The target was the dinitrogenase iron-molybdenum cofactor biosynthesis domain-containing protein from Thermotogae.

Target sequence: MKIAVPVKEKSMNSIPDDRFARAKYFLIYDPETGNEEYIEPDNSVAHGAGPMAVNMLTKKGVDALIAFHLGGNAIQAIEAAGIAFYEAFVGTAKENIDAVLRKRK

Starting nanobody (VHH), numbered sequentially along its chain: QVQLVESGGGLVQAGGSLRLSCAASGRTFTLTSMGWFRQAQGKEREFVATILLINDNTYYTNSVKGRFTISRDDATNTVYLQMNSLKPEDTAIYYCAASLILMRELIGKQEYYKYWGQGTQVTVSS

Predicted complex (target, then binder):
Amino acid sequence: MKIAVPVKEKSMNSIPDDRFARAKYFLIYDPETGNEEYIEPDNSVAHGAGPMAVNMLTKKGVDALIAFHLGGNAIQAIEAAGIAFYEAFVGTAKENIDAVLRKRK
Amino acid sequence: QVQLVESGGGLVQAGGSLRLSCAASGRTFTLTSMGWFRQAQGKEREFVATILLINDNTYYTNSVKGRFTISRDDATNTVYLQMNSLKPEDTAIYYCAASLILMRELIGKQEYYKYWGQGTQVTVSS
């Protein structure tokens, strides 16, 4: 189960970014390999950033997204892509990821 | 792509009990919650109960609290609704529902459930 988290720093210890589509980085974590990938979203687009970000997550094989909030267009895109959404809690990306993985085991 | 299949409906006398089952298949590891809605003839579909798959927290509409219990079997991707002390007012088609979205304020709203079963009839006679 690959998990994406918008983050402020390139670290599992980062706080999740308040923004999804305009986040500084996306952390993509693969628990089967332990791989951490960090992607800078394209913030130069004037509109459609939410669906564009979801398309990128789909191409990376992401199964779940953890974020504090999604806008309505992003929610529709995430559901259409079959990606689960979990509302983030205050803590690190690692803490949020571990909570999701522990229950889904 | 998730399919939901309900079973366990039927005819029961008031005061009796029924247990509904909902088996999920497909990409079930992406589901965040599973629950039950019901629709009586001539009425809108209404929320009954939901269980969060992340922590097993449960939520109920007020009219069923203390009488209905939602539960799940982790091993079989199956959710149950134990319905006790049934009343004629509980007569409805019961639908299993599942969501990819976990937002606590939206649990009782049918719009947030992407997947639906075909429904199972529960009839409670006086």
């Amino acid at each position: 189960m690959k998990i994406a988290v918008p983050v402020k720093e390139k670290s599992m210890n980062s706080i999740p970014d308040d923004r999804f589509a305009r986040a500084k980085y996306f952390l993509i974590y693969d628990p089967e390999t332990g791989n951490e990938e960090y992607i800078e979203p394209d913030n130069s687009v004037a509109h459609g950033a939410g669906p564009m970000a979801v398309n990128m997550l789909t191409k990376k094989g992401v199964d779940a997204l953890i974020a504090f909030h999604l806008g309505g267009n992003a929610i529709q895109a995430i559901e259409a892509a079959g990606i689960a959404f979990y509302e983030a809690f205050v803590g690190t990306a690692k803490e949020n990821i571990d909570a999701v993985l522990r229950k889904r085991k | 792509q998730v399919q939901l299949v309900e079973s366990g409906g039927g005819l029961v006398q008031a005061g009796g009990s029924l247990r509904l089952s909902c088996a999920a298949s497909g990409r079930t590891f992406t589901l965040t919650s599973m629950g039950w809605f019901r629709q009586a003839q001539g009425k809108e579909r209404e929320f009954v109960a939901t269980i969060l798959l992340i922590n097993d927290n449960t939520y109920y509409t007020n009219s069923v609290k203390g009488r209905f219990t939602i539960s799940r079997d982790d091993a079989t991707n199956t959710v149950y609704l134990q319905m006790n002390s049934l009343k004629p007012e509980d007569t409805a088609i019961y639908y299993c529902a599942a969501s990819l979205i976990l937002m606590r304020e939206l649990i009782g709203k049918q719009e947030y459930y992407k997947y639906w079963g075909q429904g199972t009839q529960v009839t409670v006679s006086s």

Every structure and binding outcome here came from prediction, not measurement.

The first mutant carried I101R in the binder's CDR3, where isoleucine had rested against target E79 and F85. It ranked far lower than the starting design, which remained the baseline. The complex could no longer be modelled with confidence, so there were no new contacts to inspect. A charged group was probably a poor replacement for a hydrocarbon beside the phenylalanine ring, even with a glutamate nearby.

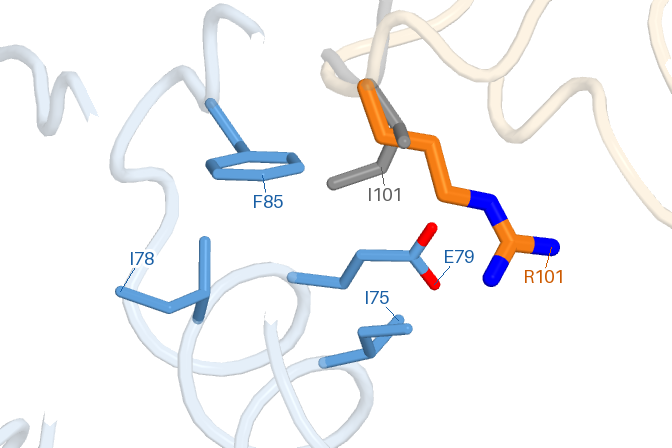
I101R, with the old side chain in gray, the new one in orange, and target I75, I78, E79 and F85 in blue. Dashes in these pictures mark polar contacts in a single prediction; the description keeps to bonds found in a majority of the models.

F29K and T30I were tried together in CDR1. Binder F29 had lain against target D63, while T30 had only grazed target D63, G82 and A84. The pair came out ahead in the prediction and entered the baseline. K29 formed a salt bridge with target D63, I30 settled against target G82, and binder L100 gained contact with target A84. Either charge pairing or closer packing could have helped, but their effects were not separated.

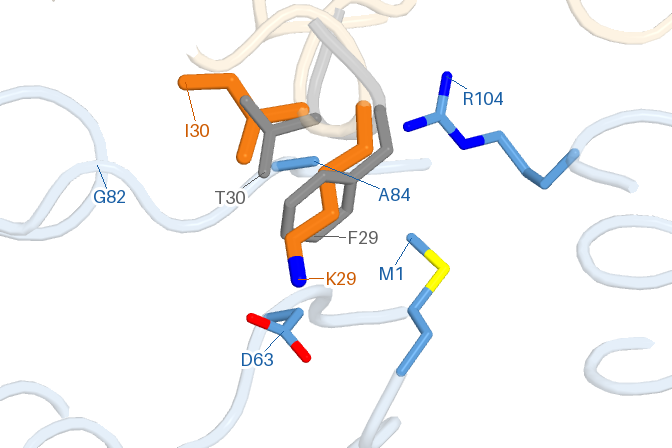
F29K and T30I beside target M1, D63, G82, A84 and R104.

R104Y replaced a binder arginine in CDR3 that had made only glancing contact with target E87. The substitution was predicted to boost binding greatly and was carried forward. Y104 lay against E87 and hydrogen-bonded to it through the binder backbone, although binder I54 lost its contact with target K103. A flat ring may have seated this part of the loop better than a flexible arginine, despite the arginine's complementary charge.

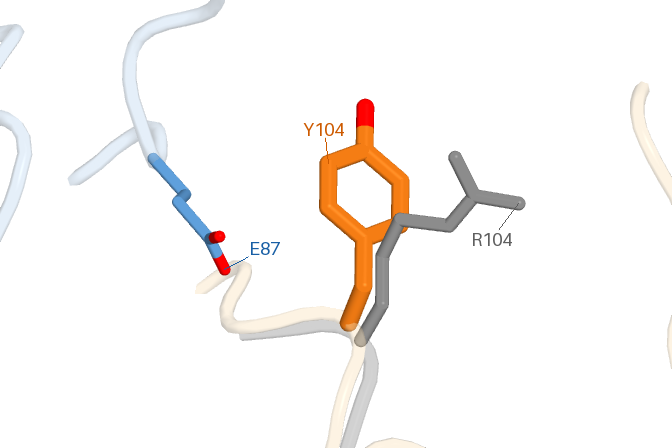
Binder R104Y next to target E87.

The next mutant combined I101K and M103R. Binder I101 had touched target E79 and F85, and M103 had touched target I75 and F85. It fell far behind the baseline in the prediction, and no reliable binding arrangement emerged. Neither substitution could be blamed alone, but as with I101R, the result suggested that this largely nonpolar patch accommodated charge poorly.

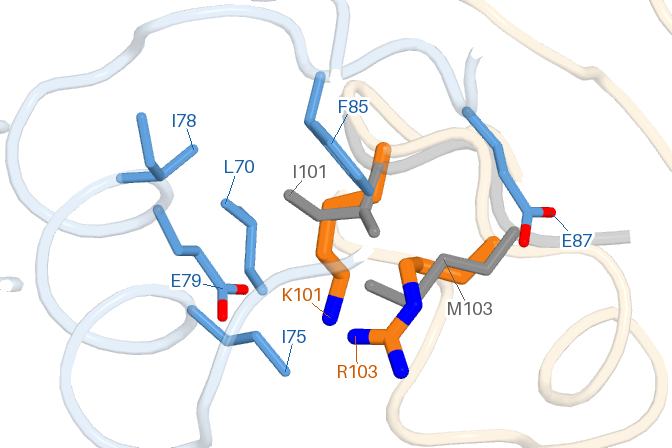
I101K and M103R among target L70, I75, I78, E79, F85 and E87.

In CDR2, L53Y enlarged a leucine that had scarcely reached target K103. The ranking was essentially unchanged, and the baseline kept leucine. The tyrosine only brushed target K103 and R104. Elsewhere, binder I30 lost its packing against target G82, while binder R72 no longer sat near the like charge of target K103. Position 53 seemed too peripheral for a ring to add much.

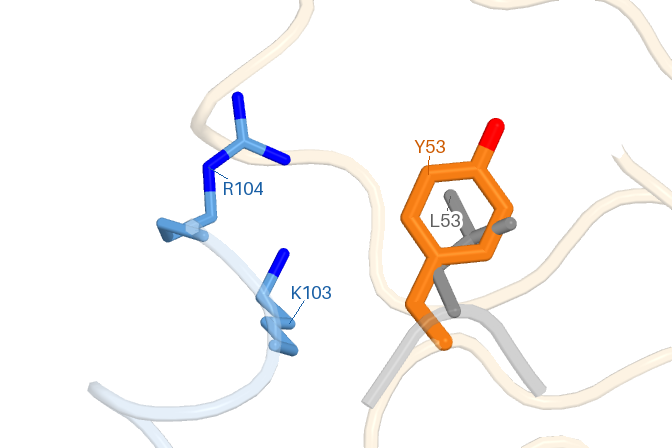
L53Y near target K103 and R104.

Its neighbor I54, which had leaned on target Y86, was changed by I54L. This mutant ranked about level with the baseline and was not adopted. Leucine made the same contact, suggesting that the position of the side chain's branch mattered little here.

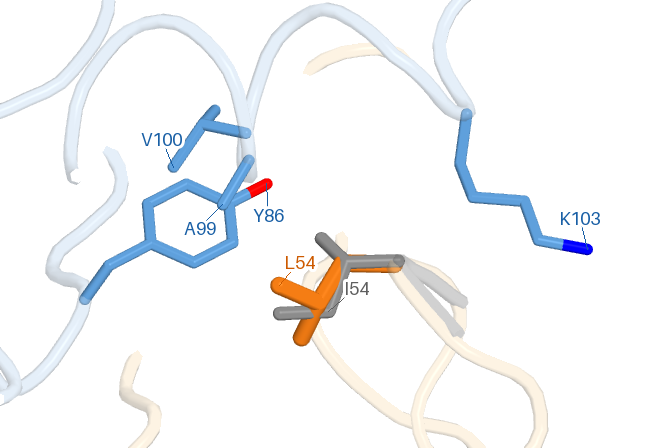
I54L with target Y86, A99, V100 and K103.

L31F and L102V altered CDR1 and CDR3 together. The backbone of binder L31 had hydrogen-bonded to target R104, while L102 had paired its backbone with those of target F85 and E87 and laid its side chain on target Y86. Predicted binding diminished sharply. Without a dependable model of the complex, the cause remained uncertain. The bulky ring might have disturbed CDR1, or the shorter valine might have fitted poorly along the target strand.

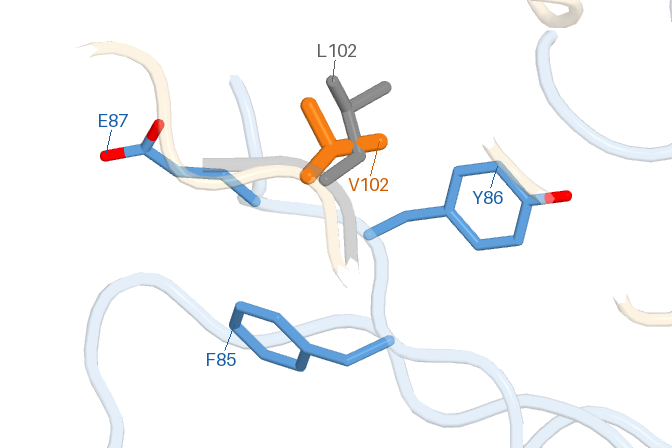
L102V alongside target F85, Y86 and E87.

Y104G removed the side chain of the binder tyrosine that had packed against and hydrogen-bonded to target E87. The mutant ranked far below the baseline. Glycine hardly touched E87, binder L31 lost its hydrogen bond to target R104, and binder M103 left target I75. The bond to E87 vanished even though it had come from the backbone, which suggested that the ring had helped hold that backbone in place.

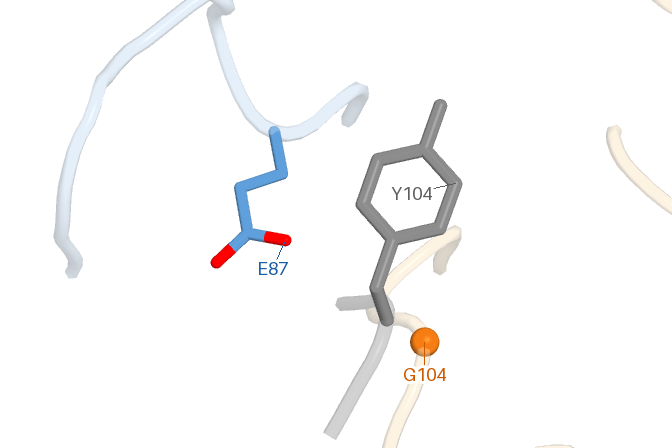
Y104G beside target E87.

With I101F, an aromatic ring replaced the isoleucine lying against target E79 and F85. This substitution came out behind in the prediction. F101 kept those contacts and also reached target I75, and binder K29 added packing against target D63, but binder I30 lost contact with target G82. The larger ring may have shifted the binder, so that touching more of the target did not mean fitting it better.

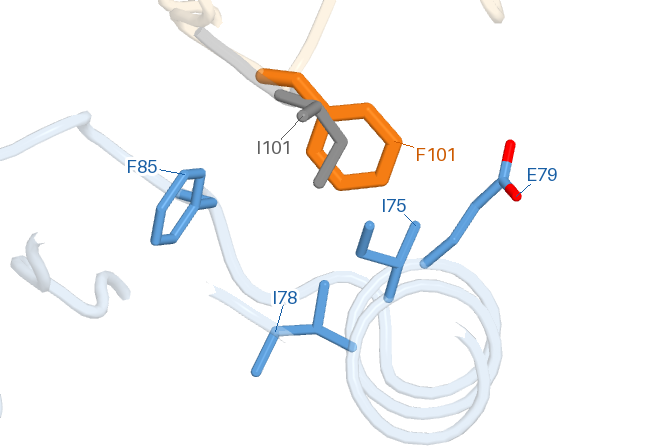
I101F amid target I75, I78, E79 and F85.

K114V changed a CDR3 lysine that had donated a hydrogen bond to the backbone of target E79. It was predicted to diminish binding substantially. Valine packed against E79 instead, and binder Y112 gained contact with target I75. These contacts apparently could not replace the hydrogen bond, which a short hydrocarbon side chain had no means of making.

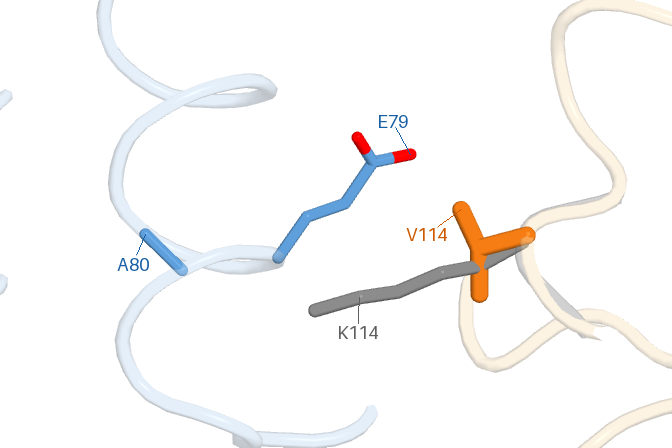
K114V close to target E79 and A80.

Another mutant paired L53F with Y104L. Binder L53 had been at the fringe of target K103, whereas Y104 had held target E87 through packing and a backbone hydrogen bond. The pair ranked much lower. F53 only skimmed target K103 and R104, and L104 hardly met E87. Binder T28 gained a backbone hydrogen bond to target R104, but binder E105 came near the like charge of E87. Since a ring at 53 had been tolerated earlier, losing the tyrosine was the likelier cause, though it was not isolated.

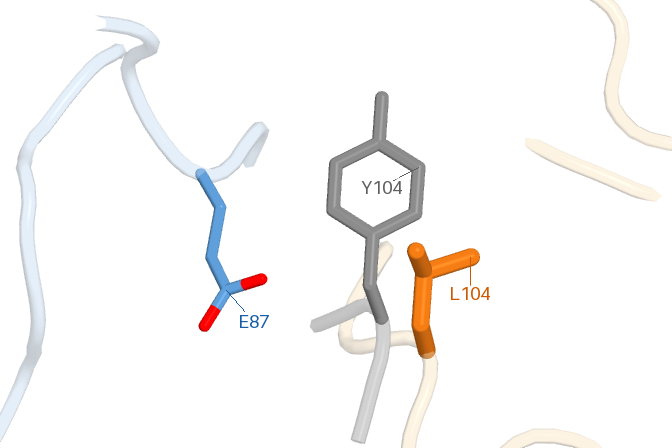
Y104L adjacent to target E87.

T28I and L102F came next. Binder T28 had lightly touched target R104, and L102 had rested on target Y86 while pairing with the backbone of target F85 and E87. The prediction put this mutant far behind. I28 had no consistent contact, and F102 kept the backbone pairing but packed against E87 in place of Y86. Binder K29 lost its salt bridge, I30 its packing and L31 its hydrogen bond, so either substitution may have displaced CDR1.

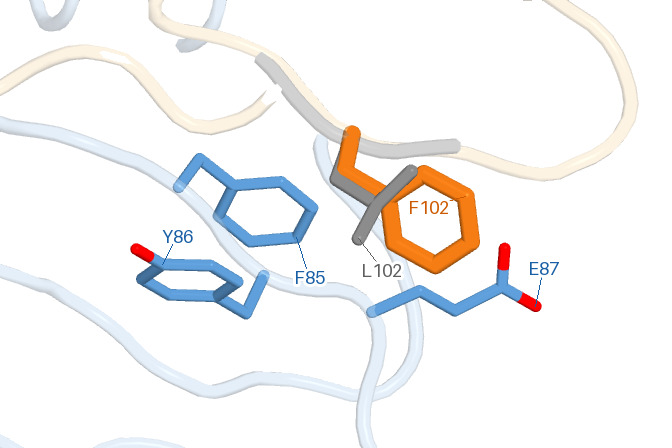
L102F against target F85, Y86 and E87.

R27Q was combined with L100F. Binder R27 had formed a salt bridge with target D63 and a hydrogen bond to the backbone of target G82. L100 had nestled against target E79, G82 and A84, with its backbone bonded to that of target F85. Together, the substitutions were predicted to diminish binding greatly. Q27 made no lasting contact, while F100 kept the backbone bond but packed against target I78 and E79. Binder K114 traded its hydrogen bond for a salt bridge with E79, and binder L31 lost its bond to target R104. Both the missing charge and the added bulk were plausible causes.

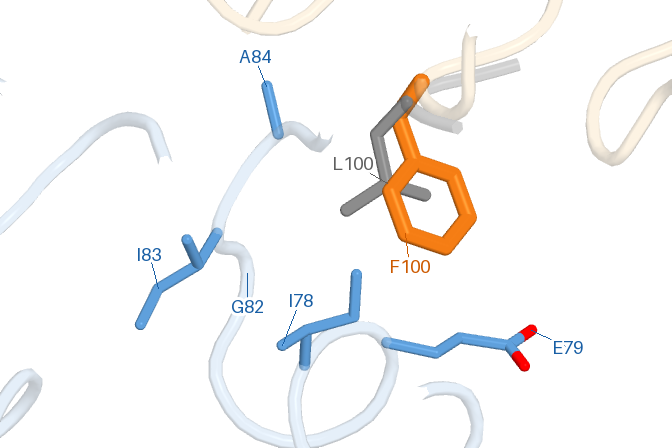
L100F with target I78, E79, G82, I83 and A84.

N55M replaced a CDR2 asparagine that had only skirted target K103. The mutant ranked far lower than the baseline. Methionine's contact was just as marginal, and binder I54 regained contact with K103. In CDR1, however, I30 left target G82, and K29 lost both its salt bridge to target D63 and its backbone hydrogen bond to target R104, ending up near that arginine's positive charge. The asparagine may have supported the arrangement of the loops indirectly.

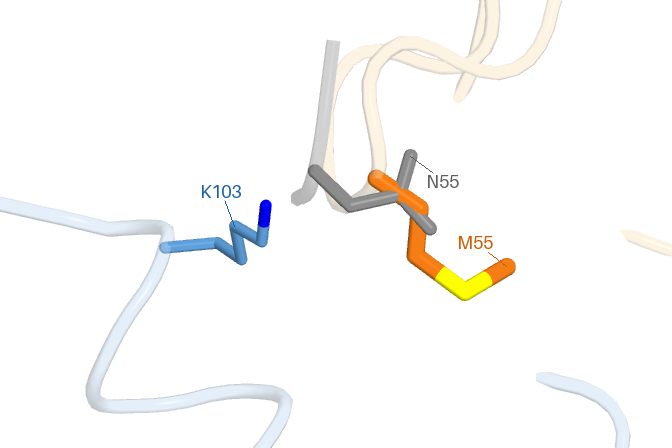
N55M near target K103.

L31Q put a polar side chain on the binder residue whose backbone had hydrogen-bonded to target R104. It came out far behind in the prediction. Yet the bond persisted, and binder T28 gained a backbone bond to the same arginine. The contacts did not explain the loss, though leucine may have been needed for packing within the nanobody.

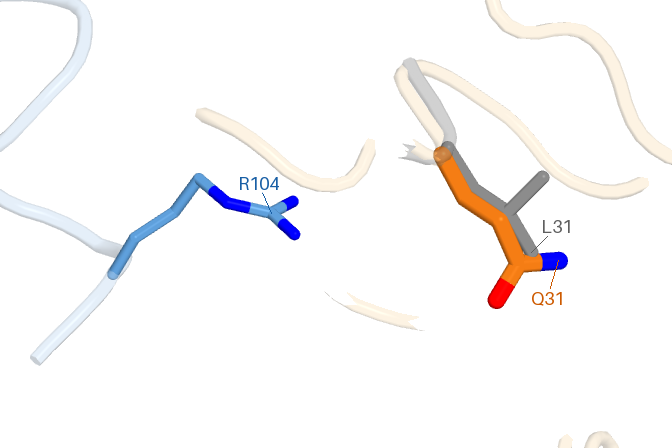
L31Q beside target R104.

I54V shortened the binder side chain that had lain on target Y86. Predicted binding stayed about the same, and the baseline was retained. Valine only grazed target Y86, A99, V100 and K103. Taken with I54L, this implied that close packing at position 54 contributed little.

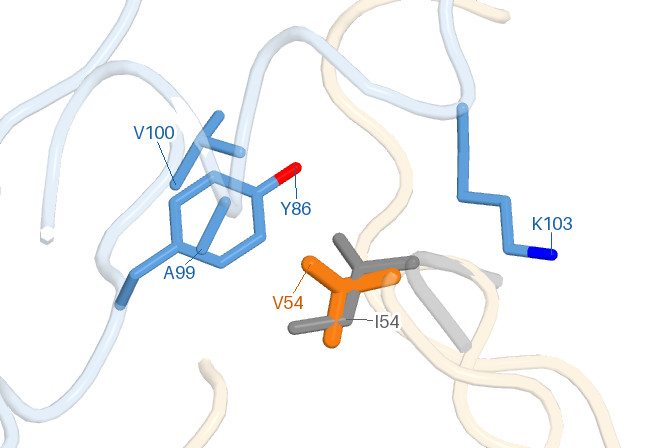
I54V facing target Y86, A99, V100 and K103.

T32S trimmed a binder threonine that had packed against target Y86, while Y104R restored the original arginine in place of the tyrosine bound to target E87. This mutant ranked much lower, and its placement on the target was uncertain. Undoing the large gain from R104Y probably explained much of the drop, although losing the threonine's methyl group may have added to it.

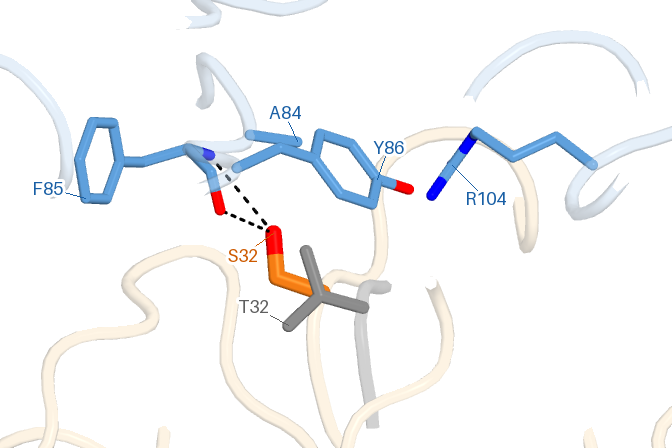
T32S with target A84, F85, Y86 and R104.

Y104W placed a larger ring where tyrosine had lain against target E87 and hydrogen-bonded to it. The substitution was predicted to diminish binding. Tryptophan preserved the backbone hydrogen bond but lost the packing. Its penalty was milder than glycine's, consistent with an aromatic ring helping to position the backbone and tyrosine having the better shape for this surface.

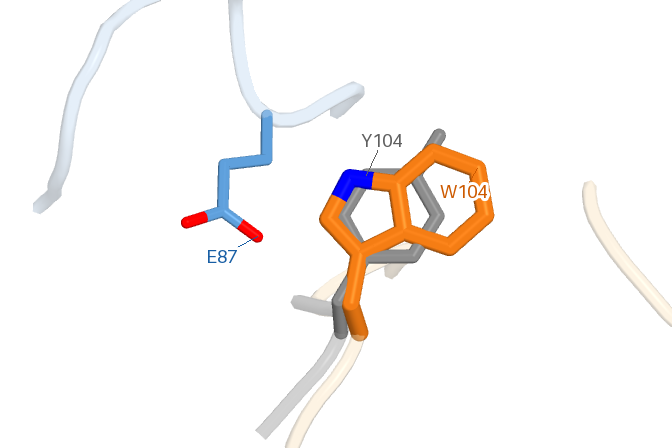
Y104W next to target E87.

Y113F removed the hydroxyl from a CDR3 tyrosine that had no sustained contact with the target. The mutant ranked higher and became the baseline. Phenylalanine made no regular contact either, so the interface offered no direct explanation. An effect on the loop's own conformation was one possibility.

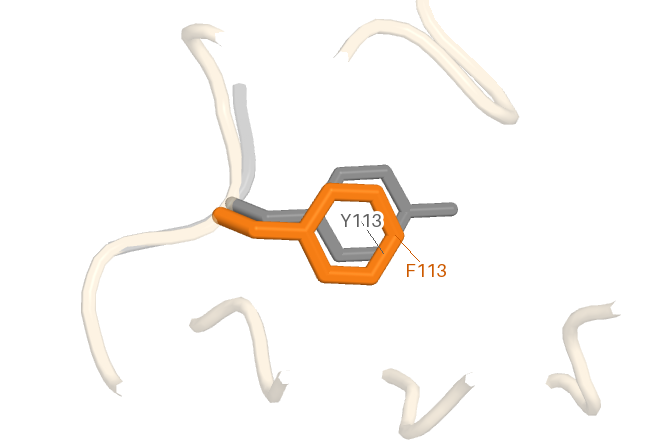
Y113F in the binder, with no target residue close enough to be drawn.

That mutant was the best design overall, carrying F29K, T30I, R104Y and Y113F. It ranked far higher than the starting nanobody, and its interface was predicted with confidence.

Final sequence: QVQLVESGGGLVQAGGSLRLSCAASGRTKILTSMGWFRQAQGKEREFVATILLINDNTYYTNSVKGRFTISRDDATNTVYLQMNSLKPEDTAIYYCAASLILMYELIGKQEYFKYWGQGTQVTVSS

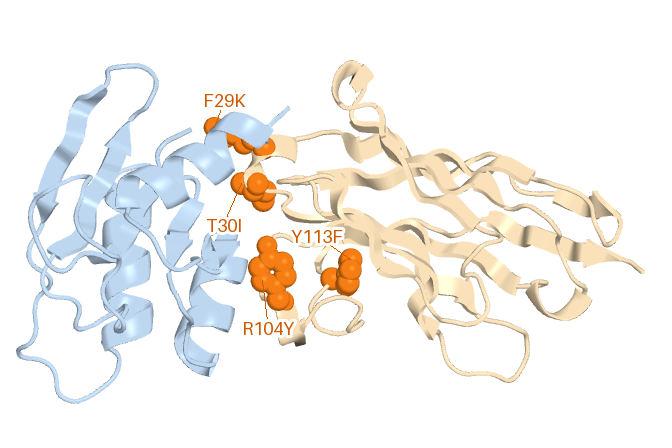
The whole final complex, with the target in pale blue, the binder in pale orange and side chains that differ from the start as orange spheres.

The predictions favored a binder whose CDR3 ran along the target strand from A84 to E87, with binder L100 and L102 pairing backbone to backbone. Nonpolar side chains of moderate size suited this stretch: leucine at 100 against target E79 and A84, isoleucine at 101 and methionine at 103 against target F85, and leucine at 102 against target Y86. Tyrosine was the best residue tried at binder position 104, beside target E87, and lysine was strongly preferred to valine at 114.

In CDR1, the favored design placed positive charges at 27 and 29 against target D63, isoleucine at 30 against target G82 and threonine at 32 against target Y86, although these positions were only changed in pairs. The predictions also preferred binder L31, N55 and F113 for reasons their own contacts did not reveal, while positions 53 and 54 accepted the single substitutions tried without gain.

The changes to avoid, by these predictions, were charge on the nonpolar patch around target F85, extra bulk at binder position 101 and possibly at 100 and 102, loss of the tyrosine at 104, and substitutions that pulled CDR1 away from target D63.